Target, cyclic pyranopterin monophosphate synthase: MAGGGPERDQDHLTHLDASGSASMVDVGDKAVTRRSATVTGEVKMHADTLALILSGNAKKGDVIATARIAGIMAAKRTHELIPLCHPLLLSKISVDIEPDHALPGLKVSATATVTGQTGVEMEAMTACSVACLTIYDMAKAVDRGMEIGRIHLAEKLGGRSGHYVAGPENAPKEP

Starting antibody Fv: VH: QVQLVQSGAEVKKPGASVKVSCKASGYTNKYVLIHWVRQAPGQGLEWMGYILINTPLKKYNEKFKGKATMTSDTSASTAYMELSSLRSDDTAVYYCAREGEFHIAFAYWGQGTTVTVSS VL: DIVMTQSPSTLSASVGDRVTITCKASQSIDDNVAWYQQKPGKAPKLLISDATSLESGVPSRFSGSGSGTEFTLTISSLQPDDFATYFCQQDDILRATFGQGTKLEIK

The site centres on a target helix running from A47 to S55 and the loop after it, which carries G56, N57, A58 and K59. Heavy-chain CDR-H1 and CDR-H2 cover the helix, with CDR-H2 also reaching target H101, while CDR-H3 meets the loop. Light-chain residues contact the charged target residues D48 and K59.

Numbering is sequential along each chain and follows no antibody scheme. Nothing here is assayed; every structure and every effect on binding is a model's prediction.

## Heavy-chain E101→K

Q: What happens when heavy-chain E101→K reverses a charge in CDR-H3?

A: The mutation is predicted to stabilize the complex greatly. The glutamate makes a backbone-to-backbone hydrogen bond with target A58, whereas the lysine only grazes target G56 and N57. Heavy-chain E99 and H103 lose their hydrogen bonds to target N57, heavy-chain F102 shifts from target A58 to G61, and light-chain D31 gains a salt bridge with target K59.

Since the lysine touches so little, the benefit probably comes from this rearrangement around it. This candidate becomes the baseline.

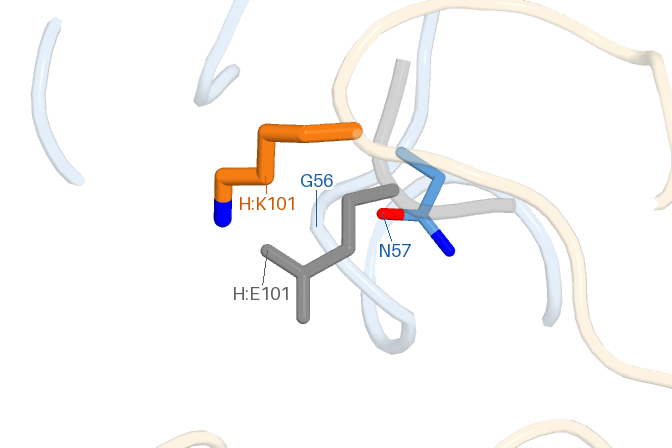
Heavy-chain E101→K beside target G56 and N57, with the old side chain in gray, the new one in orange and target residues in blue. In every panel, a dashed line is a polar contact in that particular model; the discussion ignores those that don't recur across predictions.

## Heavy-chain F102→G

Q: Next door, heavy-chain F102→G removes a side chain altogether. How does that compare with the baseline?

A: It is predicted to be damaging, and the baseline stands. The phenylalanine rests against target G61, while glycine only skims target N57, A58 and K59. A glycine such as target G61 leaves backbone exposed for a ring to lie on, and losing that cover is a likely cost.

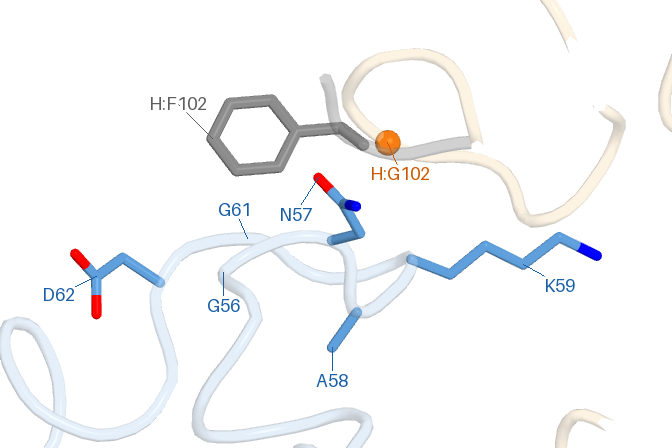
Heavy-chain F102→G with target G56 to K59, G61 and D62.

## Heavy-chain L52→H

Q: What do we expect from heavy-chain L52→H, which puts a polar ring in CDR-H2?

A: The predicted effect is strongly negative, so the leucine stays. It nestles against target A51, L54 and S55, on a largely nonpolar face of the helix. With histidine, the antibody cannot be placed reliably, leaving no new contacts to inspect. A flat, polar ring plausibly suits this face less well than a branched hydrocarbon.

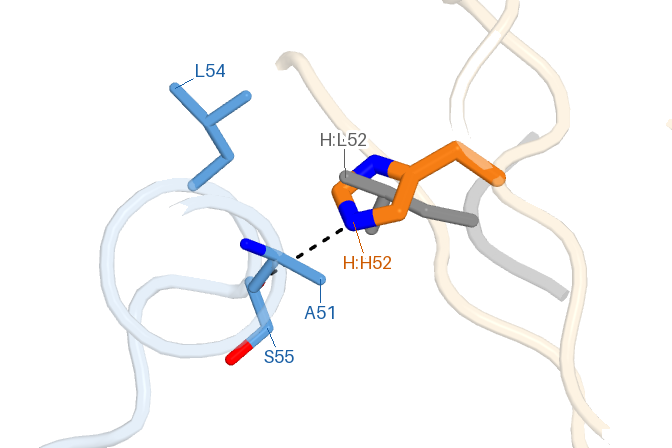
Heavy-chain L52→H with target A51, L54 and S55.

## Heavy-chain L33→R

Q: Heavy-chain L33→R brings a long, positive side chain into CDR-H1. Which way does the prediction go?

A: The mutation is predicted to destabilize the complex severely and is dropped. Leucine lies against target S55 at the end of the helix, while the arginine candidate has no dependable bound arrangement. There may be too little room here, or too little access to water, for a large charged group.

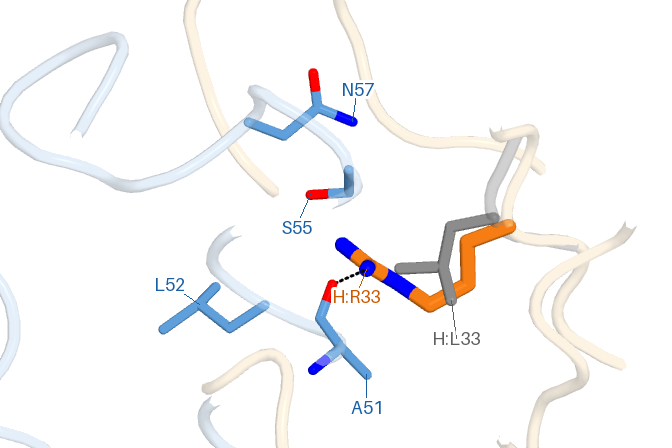
Heavy-chain L33→R near target A51, L52, S55 and N57.

## Heavy-chain L57→F

Q: Suppose we stay hydrophobic but change shape, with heavy-chain L57→F in CDR-H2?

A: This is predicted to be highly damaging, and the baseline is unchanged. Leucine fits among target A47, L50, A51 and H101; with phenylalanine, no trustworthy complex emerges. We can infer that this enclosed spot selects for size and shape as well as hydrophobicity.

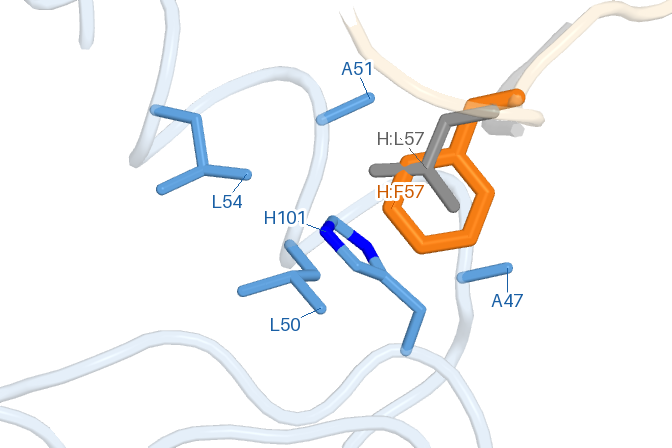
Heavy-chain L57→F among target A47, L50, A51, L54 and H101.

## Light-chain D31→K

Q: What does the charge reversal light-chain D31→K do in CDR-L1?

A: Its predicted effect is negative, so we keep the aspartate. The salt bridge to target K59 disappears, and the new lysine finds no lasting partner, as we might expect of like charges.

Elsewhere, heavy-chain F102 leaves target G61, and light-chain I93 moves from target D48 to L52. Light-chain L94 picks up target D48, and the heavy-chain H103 backbone hydrogen-bonds to target N57. These gains apparently fail to offset the losses.

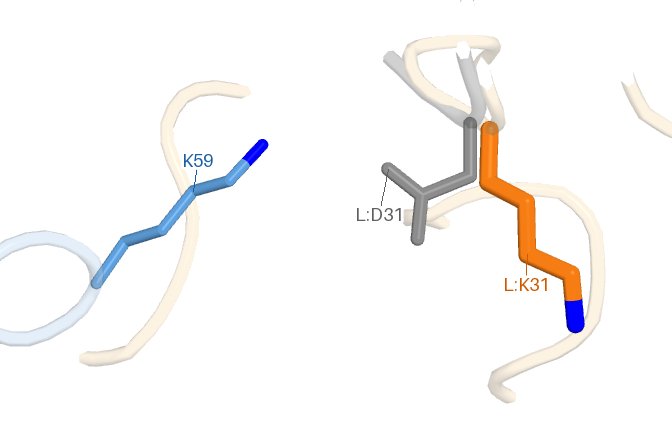
Light-chain D31→K with target K59.

## Heavy-chain F102→V

Q: How does a compact, branched side chain fare in CDR-H3, with heavy-chain F102→V?

A: Valine is predicted to destabilize the complex and is not adopted. Like glycine, it gives up the packing against target G61 and merely brushes target N57, A58 and K59. Together, the two candidates suggest that this position needs the ring's reach or broad surface.

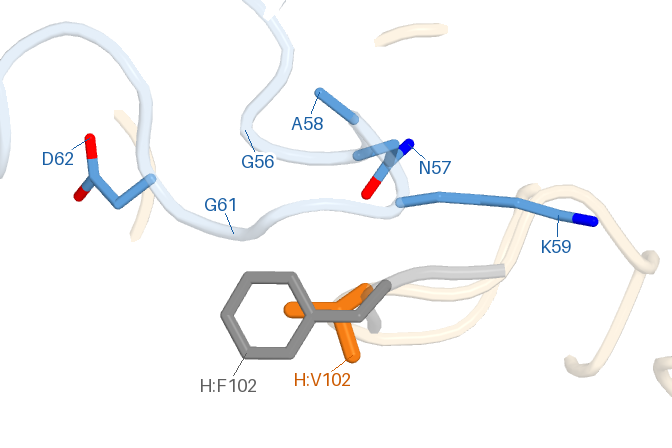
Heavy-chain F102→V alongside target G56 to K59, G61 and D62.

## Heavy-chain T55→S

Q: Heavy-chain T55→S takes one methyl group out of CDR-H2. What follows?

A: The mutation is predicted to be advantageous and joins heavy-chain E101→K in the baseline. Threonine presses against target H101, which serine hardly reaches, and light-chain I93 gains contact with target T49. Removing the methyl may let the antibody settle differently, though the contacts offer no clear explanation.

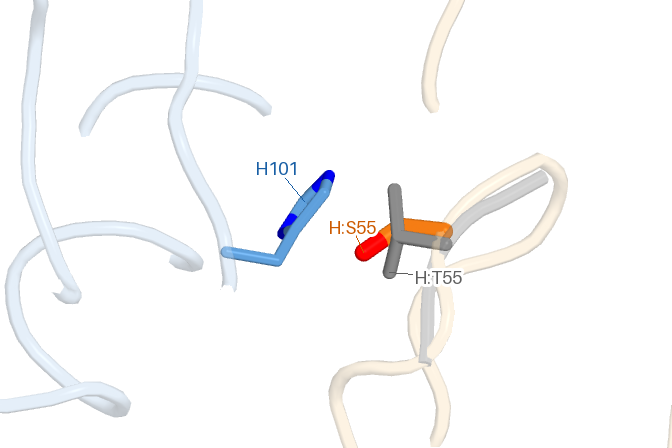
Heavy-chain T55→S beside target H101.

## Heavy-chain N29→W

Q: What if heavy-chain N29→W places a large aromatic group in CDR-H1?

A: The predicted effect is negative, and asparagine stays. Both residues hydrogen-bond to the backbone of target L54 and S55, and tryptophan adds packing against target S55 and G56.

CDR-H3 also shifts: the backbones of heavy-chain K101 and H103 bond to target A58 and N57, respectively, and heavy-chain F102 trades target G61 for A58. Light-chain N32 loses its hydrogen bond to target K59. The wider disturbance may outweigh the extra local contact.

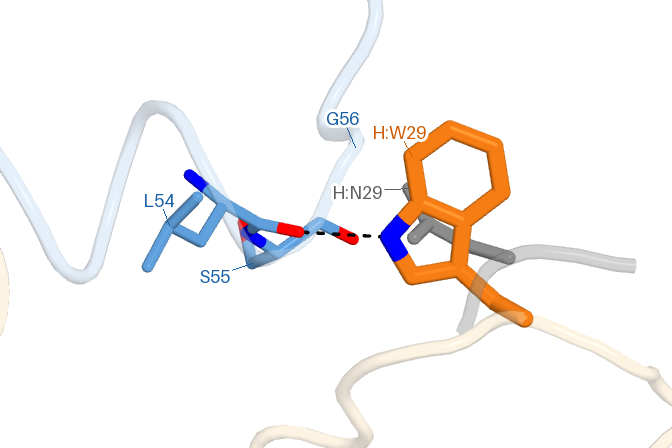
Heavy-chain N29→W with target L54, S55 and G56.

## Light-chain I93→T

Q: In CDR-L3, light-chain I93→T makes a side chain smaller and more polar. What is the result?

A: It is predicted to be tolerated, with no real gain, so the baseline holds. Isoleucine touches target D48, T49 and V142, whereas threonine keeps only target D48. The other contacts seem to contribute little.

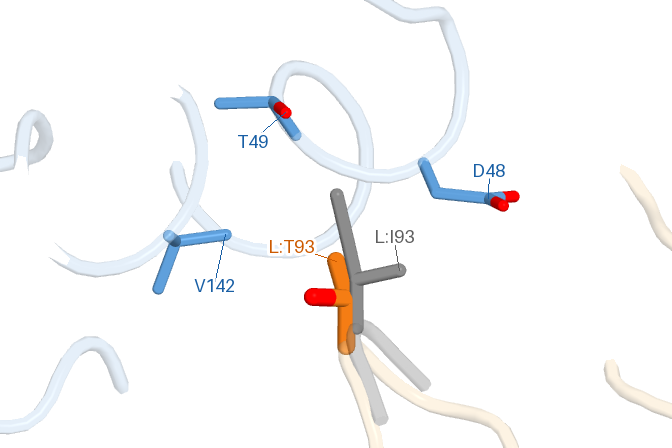
Light-chain I93→T near target D48, T49 and V142.

## Heavy-chain E99→A

Q: Heavy-chain E99→A trims an acidic CDR-H3 side chain to a methyl. How does the complex respond?

A: The mutation is predicted to stabilize it, and this candidate becomes the baseline. Glutamate and alanine both make only glancing contact with target N57. Nearby, however, heavy-chain F102 and H103 gain backbone-to-backbone hydrogen bonds with target G56 and N57, respectively, and heavy-chain L33 now reaches target A51.

One reading is that removing a bulky charge with no partner on the target lets the two backbones pair.

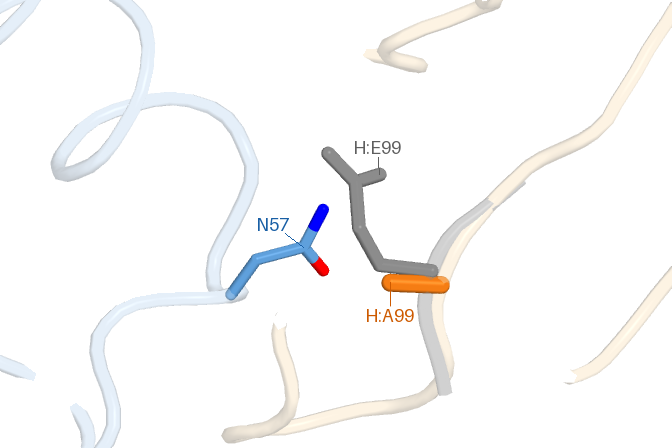
Heavy-chain E99→A beside target N57.

## Light-chain I93→N

Q: What about an amide in CDR-L3, through light-chain I93→N?

A: The predicted effect is neutral, and we retain isoleucine. In this baseline it packs only against target D48. Asparagine keeps that contact, adds target V142 and hydrogen-bonds to target T49, while heavy-chain L33 loses target A51. A new hydrogen bond need not bring a net gain, since its partners give up bonds to water.

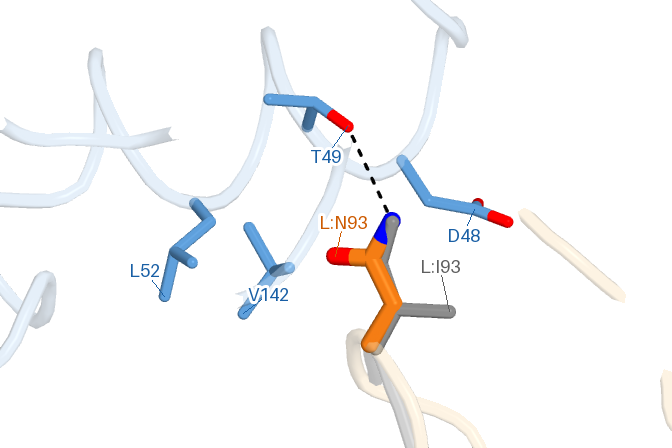
Light-chain I93→N with target D48, T49, L52 and V142.

## Heavy-chain L52→W

Q: Heavy-chain L52→W offers a broad, mostly nonpolar ring system in CDR-H2. How does it compare with leucine?

A: It is predicted to be severely damaging and is set aside. Leucine's fit against target A51, L54 and S55 gives way to a complex too uncertain to interpret. Histidine and tryptophan differ in size and polarity, so their shared rigid, flat shape may be the problem.

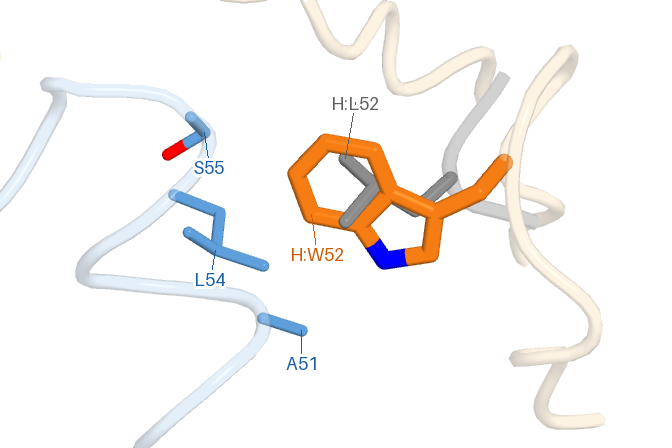
Heavy-chain L52→W alongside target A51, L54 and S55.

## Heavy-chain N29→Y

Q: Where does heavy-chain N29→Y, a phenol ring in CDR-H1, leave us?

A: Tyrosine is predicted to be tolerated, roughly matching the baseline without replacing it. Asparagine's hydrogen bonds to the backbone of target L54 and S55 are exchanged for packing against target G56, and heavy-chain L33 slips off target A51. Either the packing compensates or those bonds are worth little.

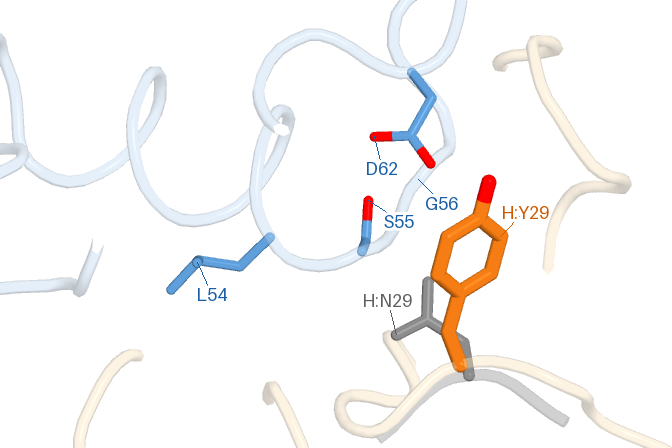
Heavy-chain N29→Y near target L54, S55, G56 and D62.

## Heavy-chain N29→T

Q: And with a short, hydroxyl-bearing side chain there, heavy-chain N29→T?

A: Essentially no change is predicted, and the baseline remains. Threonine loses the bonds to target L54 and S55 and forms no persistent contact of its own; heavy-chain L33 again loses target A51. With nothing replacing them, the asparagine's hydrogen bonds look dispensable.

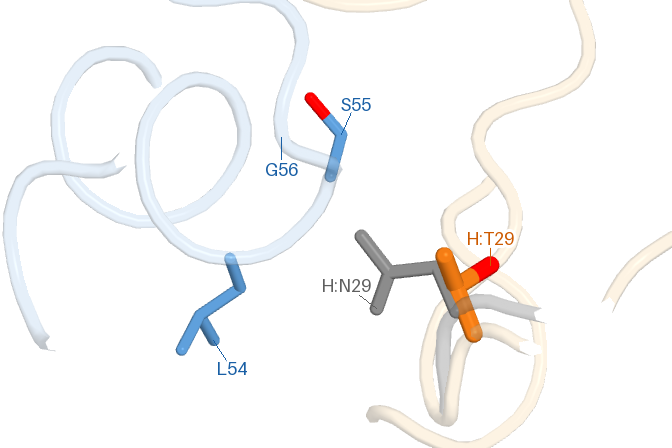
Heavy-chain N29→T with target L54, S55 and G56.

## Heavy-chain Y31→L

Q: Heavy-chain Y31→L swaps an aromatic CDR-H1 side chain for an aliphatic one. What should we expect?

A: The swap is predicted to destabilize the complex, so tyrosine stays. Both side chains lie against target L54, and the contacts alone do not explain the difference. The ring may cover that leucine more fully or help support its own loop.

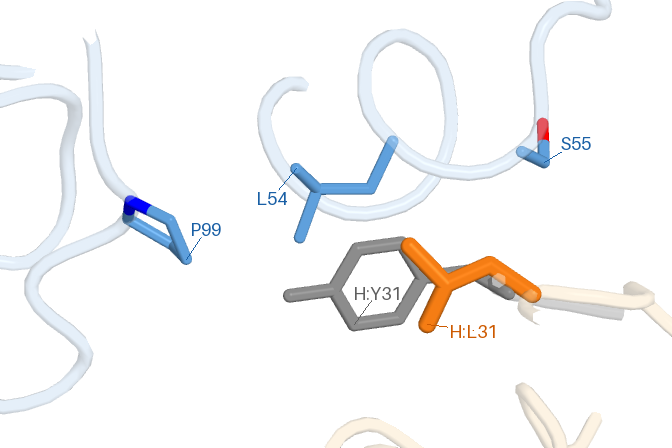
Heavy-chain Y31→L near target L54, S55 and P99.

## The design and its target

The best candidate carries heavy-chain T55→S, E99→A and E101→K. Its interface is confidently modelled, and the predicted effect relative to the start is strongly positive.

Its sequence: VH: QVQLVQSGAEVKKPGASVKVSCKASGYTNKYVLIHWVRQAPGQGLEWMGYILINSPLKKYNEKFKGKATMTSDTSASTAYMELSSLRSDDTAVYYCARAGKFHIAFAYWGQGTTVTVSS VL: DIVMTQSPSTLSASVGDRVTITCKASQSIDDNVAWYQQKPGKAPKLLISDATSLESGVPSRFSGSGSGTEFTLTISSLQPDDFATYFCQQDDILRATFGQGTKLEIK

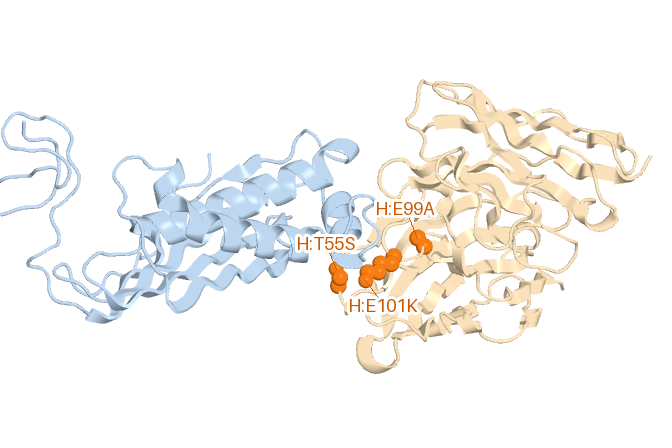
The whole final complex, with the target in pale blue, the antibody in pale orange and side chains that differ from the start as orange spheres.

On the target helix, the predictions favor leucines at heavy-chain 33, 52 and 57, with tyrosine at heavy-chain 31 against target L54. Heavy-chain Y50 and K59 supply a hydrogen bond and a salt bridge to target D48, although no candidate tests them. Beside target H101, serine is preferred to threonine at heavy-chain 55.

Along the target loop, they favor phenylalanine at heavy-chain 102 over target G61 and D62, with alanine at heavy-chain 99 and lysine at heavy-chain 101 in place of glutamates. Negative charge appears better placed at light-chain D31 and D50, which join light-chain N32 around target K59.

Light-chain 93 accepts threonine or asparagine, and heavy-chain 29 accepts tyrosine or threonine, though not tryptophan. The predictions argue most strongly against rings at heavy-chain 52 or 57 and arginine at heavy-chain 33, and they also discourage shrinking heavy-chain F102, replacing heavy-chain Y31 with leucine or reversing the charge of light-chain D31.